# Side-chain replacements in a minibinder for RNA polymerase sigma factor Sigma-24

The target is the RNA polymerase sigma factor protein Sigma-24.

Target sequence: MPTPVVAIDIRRDLVGLLPKLRRFAVTLTGDLTEADELVQSVCQRGIAKFHLWNNDGRLESWLYTMARHQWVDEARRHRLRSVTKGSALEQGELAAPDTHVNPVEASEAHRMVTSLPEGLASVFLLVDIEGHSYKQTADILGIPLSTVASRLSSARLHLAAQGHSRSPRRF

Starting binder sequence: MEEFKWVPQDKSAAFVMDAEGNIKAVRVLARTDEVALYRDKDGNILLGEIIAEDEDGTLALMAIPQ

Predicted starting complex, target first:
């Protein structure tokens, strides 16, 4: 029987999941800087809320669901800000210096997001790359099972047209 | 444990979790198979345990207490 030391395991387990969480976050945000910010916030929230995780599913699925919820909330705030559109006093003059997220080269996940119609990359990542079931994917993304199936078919078609005839697990 | 090898600047991105559980973006300077030297935002050079690495070379580190 494994020895689940909850406090120690959650932190190390979270760090071990950071690469997967990051690439999932990129499929949501479409932007590497926003994805890294989302990852940081989700990990902090996951540590604070791990006592609510009932261990009935995979920790990564729980974190992905948290990331999706948090991104929806953040996107709503950004949309309100975008409605005021380019208020220079609030965006350009008072912006803190760039938070240095090392300007990483575009990731494979980022390239996939930019090459696919909106909403397809996350389904393709979860199902074809990471092996989640359609049901798990629907639950994570908050979309109907039929939408998972149709988006996955569309993603596969788009990637095949671009010369990705097989969904190679490049990493 | 073998010698540290320089990490190219374009593959130096990493995340580190500190003892308080905070996640920070950092730059890795050098690594082995098991540990990395990273620079924090204040310029300090610190040691972290390599927990994971993605296909782009980005590392996930746990800070080793100094």

All structures and binding outcomes described here are computed predictions, and none comes from an assay.

## Glu49 to Trp, Leu61 to Phe

Replacing Glu49 with Trp and Leu61 with Phe probably makes a much worse binder than the starting design. Binder Glu49 forms a salt bridge with target Arg12, while binder Leu61 only grazes target Val15. The candidate has no reliable pose. Lost charge pairing or added aromatic bulk could be responsible.

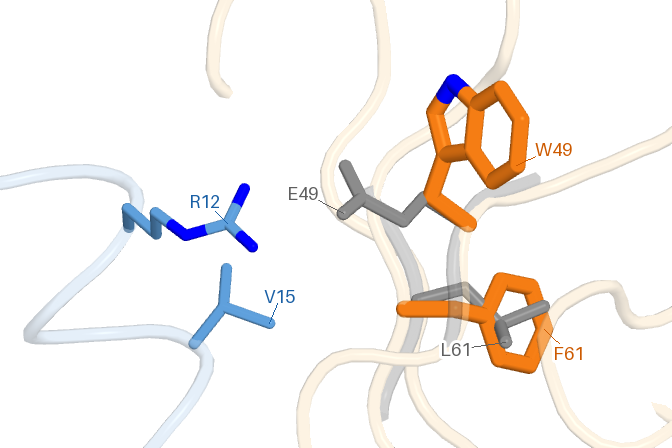
Glu49 to Trp and Leu61 to Phe near target Arg12 and Val15, with old side chains gray, new ones orange and target residues blue. Each close-up shows one of several predicted models, with close polar atoms joined by dashes; the text follows the consensus of the predictions, so the two can differ.

## Lys11 to Arg, Ile51 to Thr, Glu55 to Lys, Met62 to Thr

Predicted affinity following these replacements turns out far lower, and the binding position becomes uncertain. Binder Ile51 and Met62 give up hydrophobic side chains that rest on target Val15 and on target Arg11 and Arg12, respectively. Binder Glu55 reverses the charge that pairs with target Arg23. Any of these could hurt, while binder Lys11 has no lasting contact to lose.

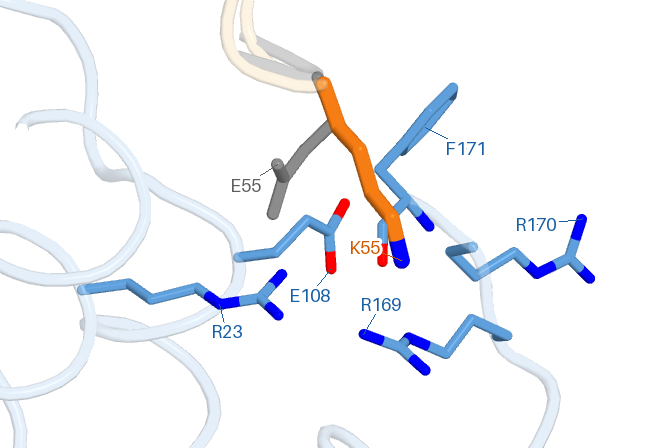
Glu55 to Lys, overlaid on the earlier pose, with target Arg23, Glu108, Arg169, Arg170 and Phe171.

## Met62 to Tyr

Against the target, the Met62 to Tyr form is predicted to perform worse than the current lead. The binder's flexible methionine lies along target Arg11 and Arg12. A rigid ring may fit there less easily, and no dependable pose emerges.

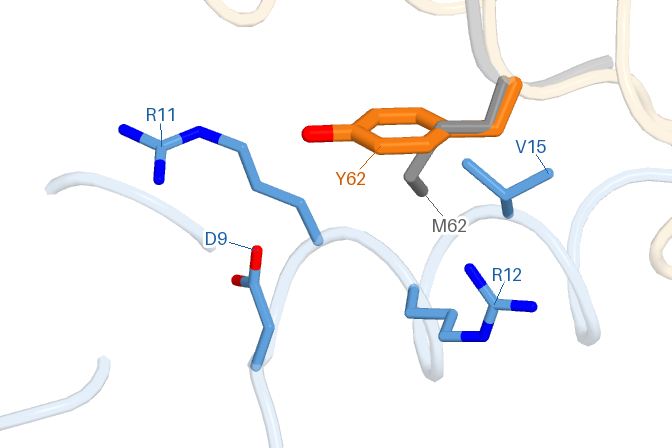
Met62 to Tyr beside target Asp9, Arg11, Arg12 and Val15.

## Ala52 to Leu

Ala52 to Leu probably gives a much worse binder. Binder Ala52 sits against Gly16 and Pro19 on a target helix, where the absence of a glycine side chain allows a close approach. Leucine likely needs too much room, and the candidate cannot be placed with confidence.

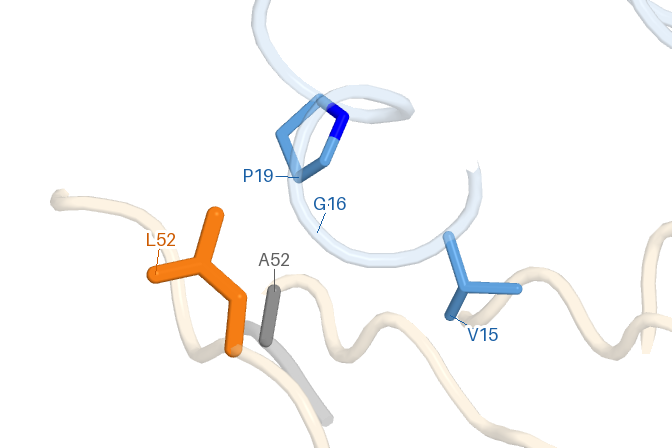
Ala52 to Leu beside target Val15, Gly16 and Pro19.

## Ala60 to Gln

Modelled affinity following Ala60 to Gln turns out lower. The binder's alanine nestles against target Val15, Leu18 and Pro19. Glutamine is probably too long and polar for this hydrophobic patch, and the pose becomes unreliable.

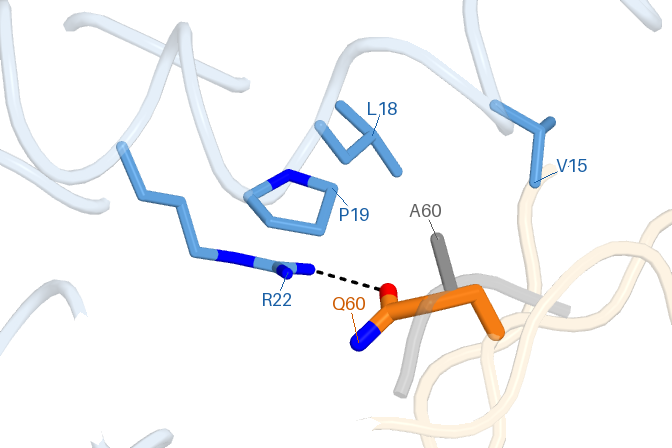
Ala60 to Gln among target Val15, Leu18, Pro19 and Arg22.

## Ala60 to Gly

The Ala60 to Gly form is predicted to perform far better than the current lead and takes its place. Glycine only brushes target Val15 and Pro19, but the interface shifts around it. Binder Phe15 gains packing against target Val39 and Gln40, and binder Ala25 gains a backbone hydrogen bond to that glutamine, while binder Met17 loses touch with target Ile47. Removing the methyl group may let the binder's strands settle more favorably against the helices.

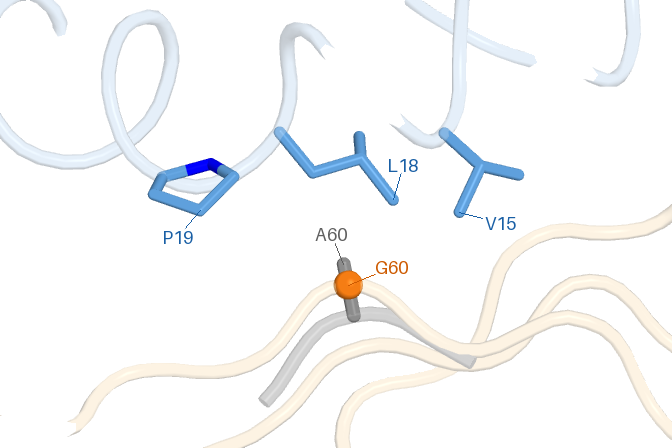
Ala60 to Gly beside target Val15, Leu18 and Pro19.

## Ile51 to Pro

Ile51 to Pro probably yields a much worse binder. In the current lead, binder Ile51 reaches from a strand to target Arg12 and Val15. Proline lacks a backbone amide hydrogen and tends to distort strands, which may explain why no trustworthy pose remains.

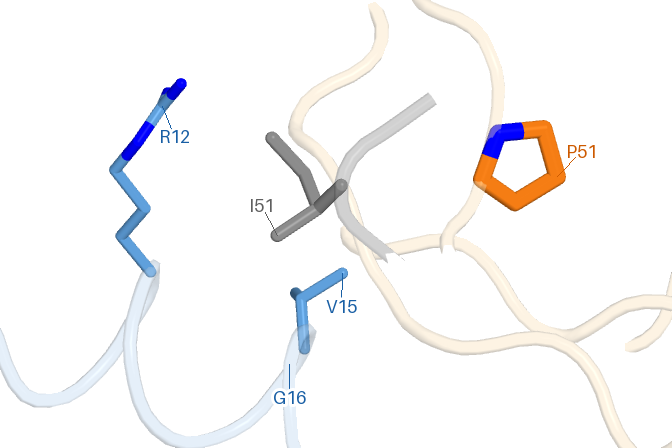
Ile51 to Pro, overlaid on the earlier pose, with target Arg12, Val15 and Gly16.

## Ile23 to Gln, Lys24 to Gln, Ala52 to Trp, Met62 to Leu

Computed affinity following these replacements turns out far lower, with no settled pose. Binder Ile23 loses the hydrophobic side chain that meets target Leu18 and Cys43, and tryptophan crowds the approach to target Gly16 and Pro19. Binder Met62, which covers target Arg12 and Val15, also changes shape, while binder Lys24 only skims target Gln40. The individual effects cannot be separated.

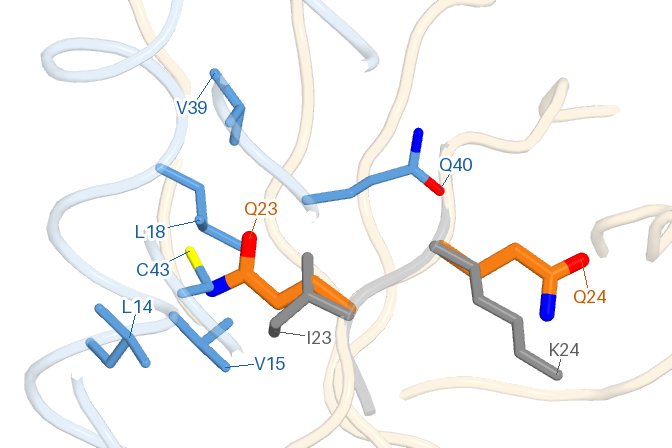
Ile23 to Gln and Lys24 to Gln, overlaid on the earlier pose, with target Leu14, Val15, Leu18, Val39, Gln40 and Cys43.

## Gly21 to Glu, Asp54 to Gly

With Gly21 to Glu and Asp54 to Gly, the candidate is predicted to outperform the current lead, and both replacements carry forward. Binder position 21 goes from grazing target Ile47 to lying against target Arg11 and forming a salt bridge with it. Binder position 54 gives up most of its contact with target Pro19, while nearby Asp56 gains a salt bridge and Thr58 gains packing, both with target Arg22. Better pairing with the arginines is a plausible cause, though neither replacement is tested alone.

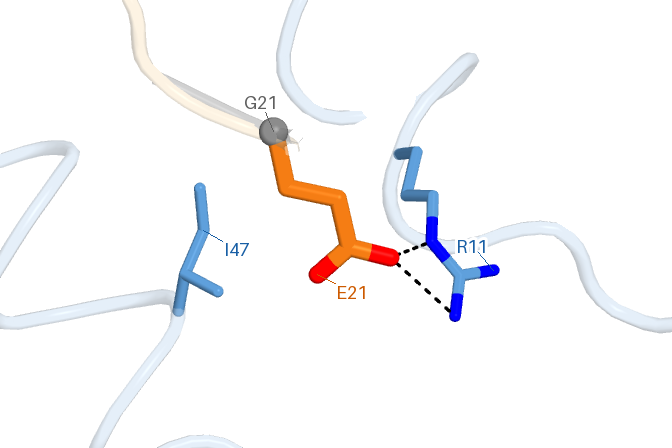
Gly21 to Glu near target Arg11 and Ile47.

## Asn44 to Thr

Asn44 to Thr probably makes a worse binder. Neither side chain at this binder strand position keeps contact with the target, and binder Ala13 actually gains packing against target Arg22. The contacts do not explain the decline.

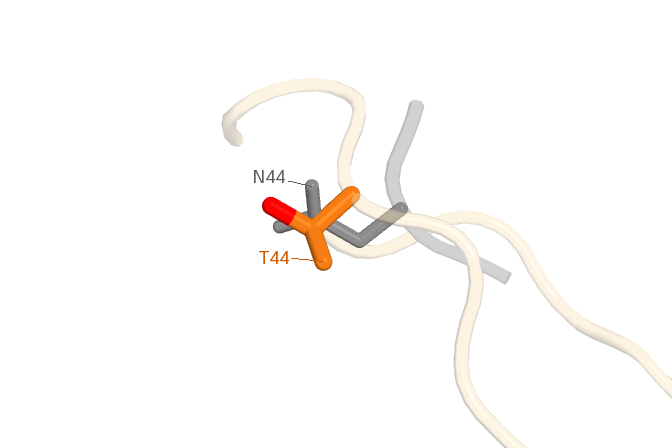
Asn44 to Thr, with no target residue close enough to be drawn.

## Ile51 to Val

Predicted affinity following Ile51 to Val turns out essentially unchanged, so the current lead keeps isoleucine. Valine maintains the contact with target Val15 and also touches target Arg12. Both side chains are hydrophobic and beta-branched, which seems to suit this strand position.

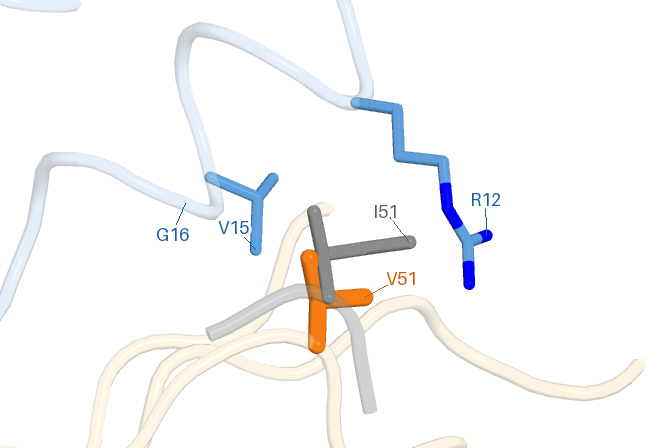
Ile51 to Val beside target Arg12, Val15 and Gly16.

## Ala19 to Glu, Val28 to Ala, Asn44 to Thr, Leu47 to Lys

The form combining these replacements is predicted to perform better than the current lead and succeeds it, with all four kept. None of these binder positions holds a steady target contact on either side of the change, though binder Ala25 adds packing against target Gln40. The benefit may be indirect. Since Asn44 to Thr is unfavorable alone, the other replacements may offset it or alter its effect.

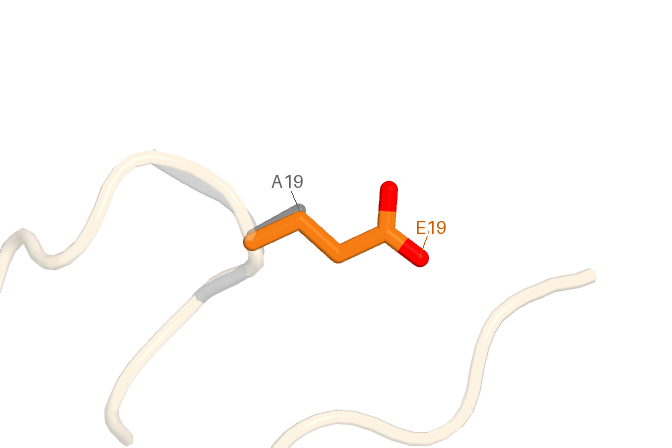
Ala19 to Glu, with no target residue close enough to be drawn.

## Gln9 to Asn, Phe15 to Tyr, Ala25 to Ser, Glu49 to Thr

Together, these replacements probably give a much worse binder. Binder Tyr15 adds hydrogen bonds to target Arg22 and Asp36 but loses phenylalanine's packing against target Gln40. Binder Ser25 also stops packing there, though its backbone hydrogen bond survives. Binder Thr49 abandons the salt bridge with target Arg12, and position 9 stays out of steady contact. The new hydrogen bonds apparently cannot make up for the losses.

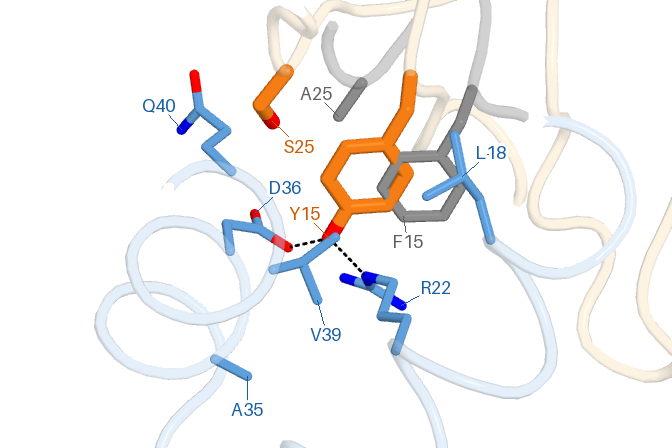
Phe15 to Tyr and Ala25 to Ser with target Leu18, Arg22, Ala35, Asp36, Val39 and Gln40.

## Met17 to Glu

Expected affinity following Met17 to Glu turns out far lower. Binder Met17 lies against target Arg11 and Val15. Although glutamate could in principle pair with the arginine, the candidate has no convincing pose, suggesting that this spot needs hydrophobic cover more than another charge.

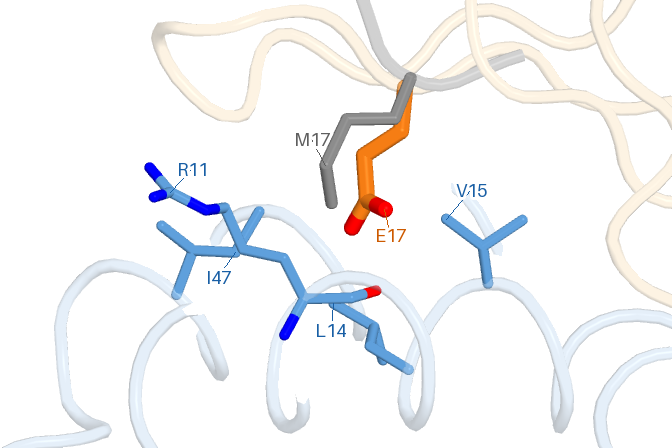
Met17 to Glu, overlaid on the earlier pose, with target Arg11, Leu14, Val15 and Ile47.

## Glu21 to Met, Gly54 to Phe

The form with Glu21 to Met and Gly54 to Phe is predicted to perform far worse than the current lead. Methionine cannot keep the salt bridge with target Arg11, and phenylalanine puts a ring where the binder's glycine just clears target Pro19. Either could account for the loss of a well-defined pose.

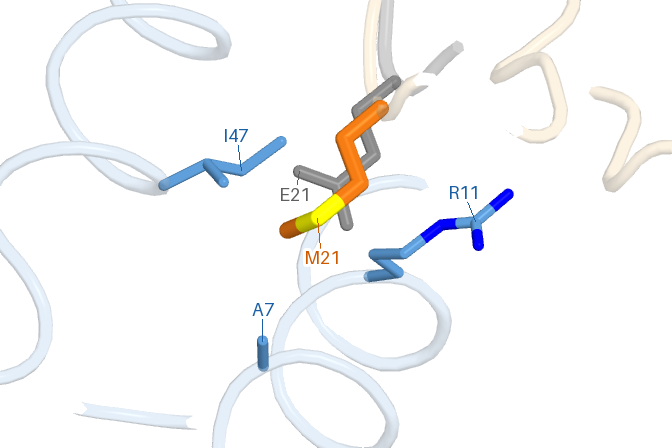
Glu21 to Met near target Ala7, Arg11 and Ile47.

## Asp10 to Ser, Ala52 to Ser, Asp56 to Asn, Met62 to Tyr

This combination probably makes a much worse binder. Binder Ser52 keeps its contacts with target Gly16 and Pro19 and adds a hydrogen bond to the backbone of target Val15. However, binder Asn56 loses the salt bridge with target Arg22, Tyr62 only grazes the valine that methionine covers, and both Phe15 and Ala25 stop packing against target Gln40. Binder position 10 stays marginal beside target Glu105. The losses likely outweigh the new bond.

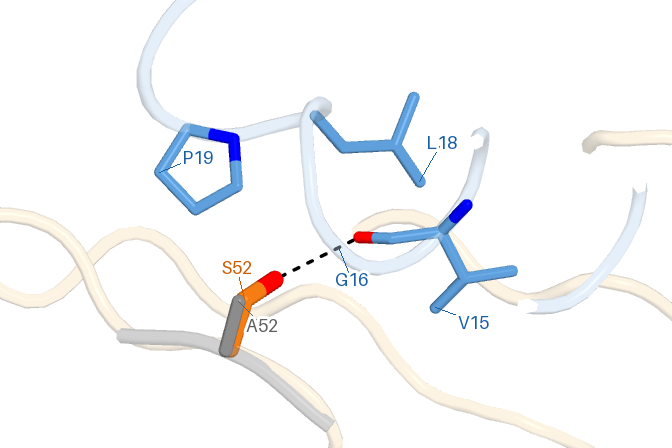
Ala52 to Ser beside target Val15, Gly16, Leu18 and Pro19.

## Ala25 to Ser

Modelled affinity following Ala25 to Ser turns out about the same, and the current lead retains alanine. Serine loses the packing against target Gln40 but preserves the backbone hydrogen bond, which may be the more important contact. This replacement alone therefore does not explain the earlier decline alongside Phe15 to Tyr.

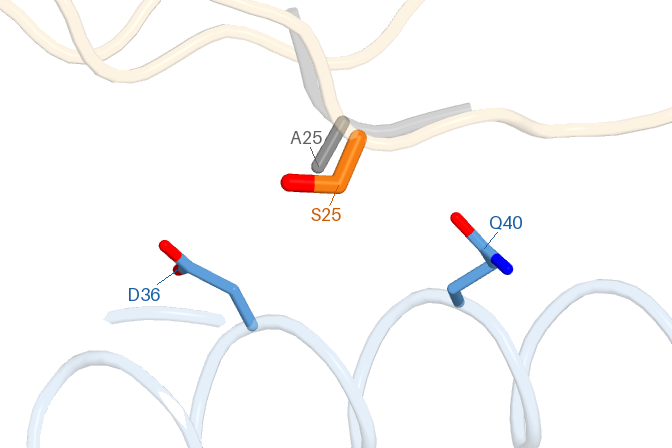
Ala25 to Ser near target Asp36 and Gln40.

## Gln9 to Lys, Lys24 to Asp, Ala52 to Ile, Glu53 to Asp

The form carrying these replacements is predicted to perform far worse than the current lead, with no reliable pose. Binder Gln9 has no steady contact, and Lys24 and Glu53 only skim target Gln40 and Pro19, respectively. Isoleucine against target Gly16 and Pro19 is the likeliest cause, by analogy with leucine there, but it is not isolated.

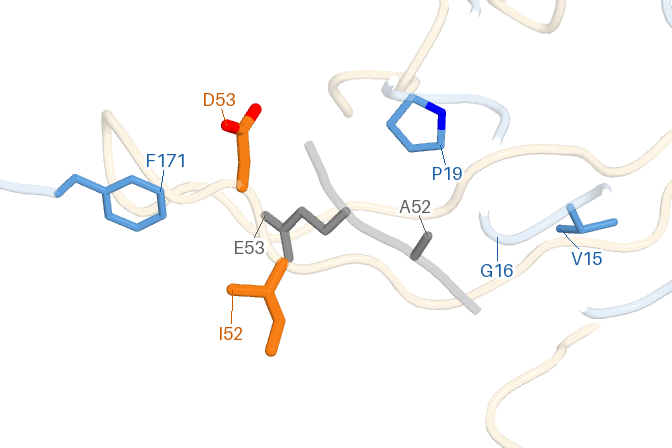
Ala52 to Ile and Glu53 to Asp, overlaid on the earlier pose, with target Val15, Gly16, Pro19 and Phe171.

## Arg27 to Phe, Gly60 to Glu

Arg27 to Phe with Gly60 to Glu probably gives a much worse binder, and its placement is uncertain. Binder Arg27 has no lasting target contact. Suspicion falls more on glutamate, which brings bulk and charge to the tight space by target Val15 and Pro19, where glutamine is also unfavorable.

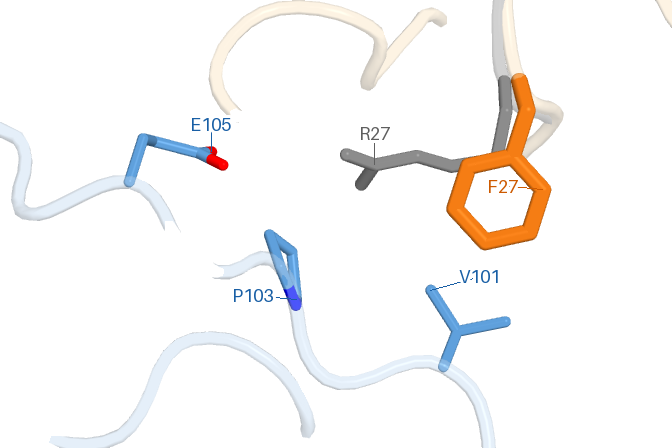
Arg27 to Phe, overlaid on the earlier pose, with target Val101, Pro103 and Glu105.

## The best design and what the target favors

The best design carries Ala19 to Glu, Gly21 to Glu, Val28 to Ala, Asn44 to Thr, Leu47 to Lys, Asp54 to Gly and Ala60 to Gly. It is predicted to bind far better than the starting design, with a confidently modelled interface.

Final binder sequence: MEEFKWVPQDKSAAFVMDEEENIKAVRALARTDEVALYRDKDGTILKGEIIAEGEDGTLGLMAIPQ

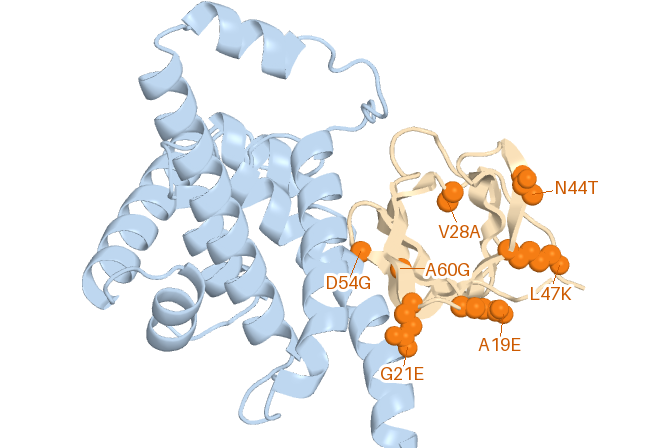
The final complex, with the target pale blue, the binder pale orange and side chains that differ from the start as orange spheres.

The predictions favor hydrophobic side chains across the target's helices. Binder Phe15 spans target Leu18, Arg22, Asp36, Val39 and Gln40, and binder Ile23 meets target Leu18 and Cys43. Binder Met17, Met62 and Ile51 cover target Val15, with valine an equal alternative at 51.

Around this core, the favored design pairs acids with arginines: binder Glu21 with target Arg11, Glu49 with target Arg12 and Asp56 with target Arg22. Binder Thr58 also hydrogen-bonds to that last arginine, and the backbone at binder position 25, whether alanine or serine, bonds to target Gln40.

Near target Val15, Gly16 and Pro19, the predictions favor very small binder residues: glycine at 60, alanine at 52 and, less certainly, glycine at 54. They argue against bulk at 52 or 60, glutamate at 17, proline at 51 and tyrosine at 62. Removing the salt-bridging acids also appears risky, though that evidence comes only from combined replacements.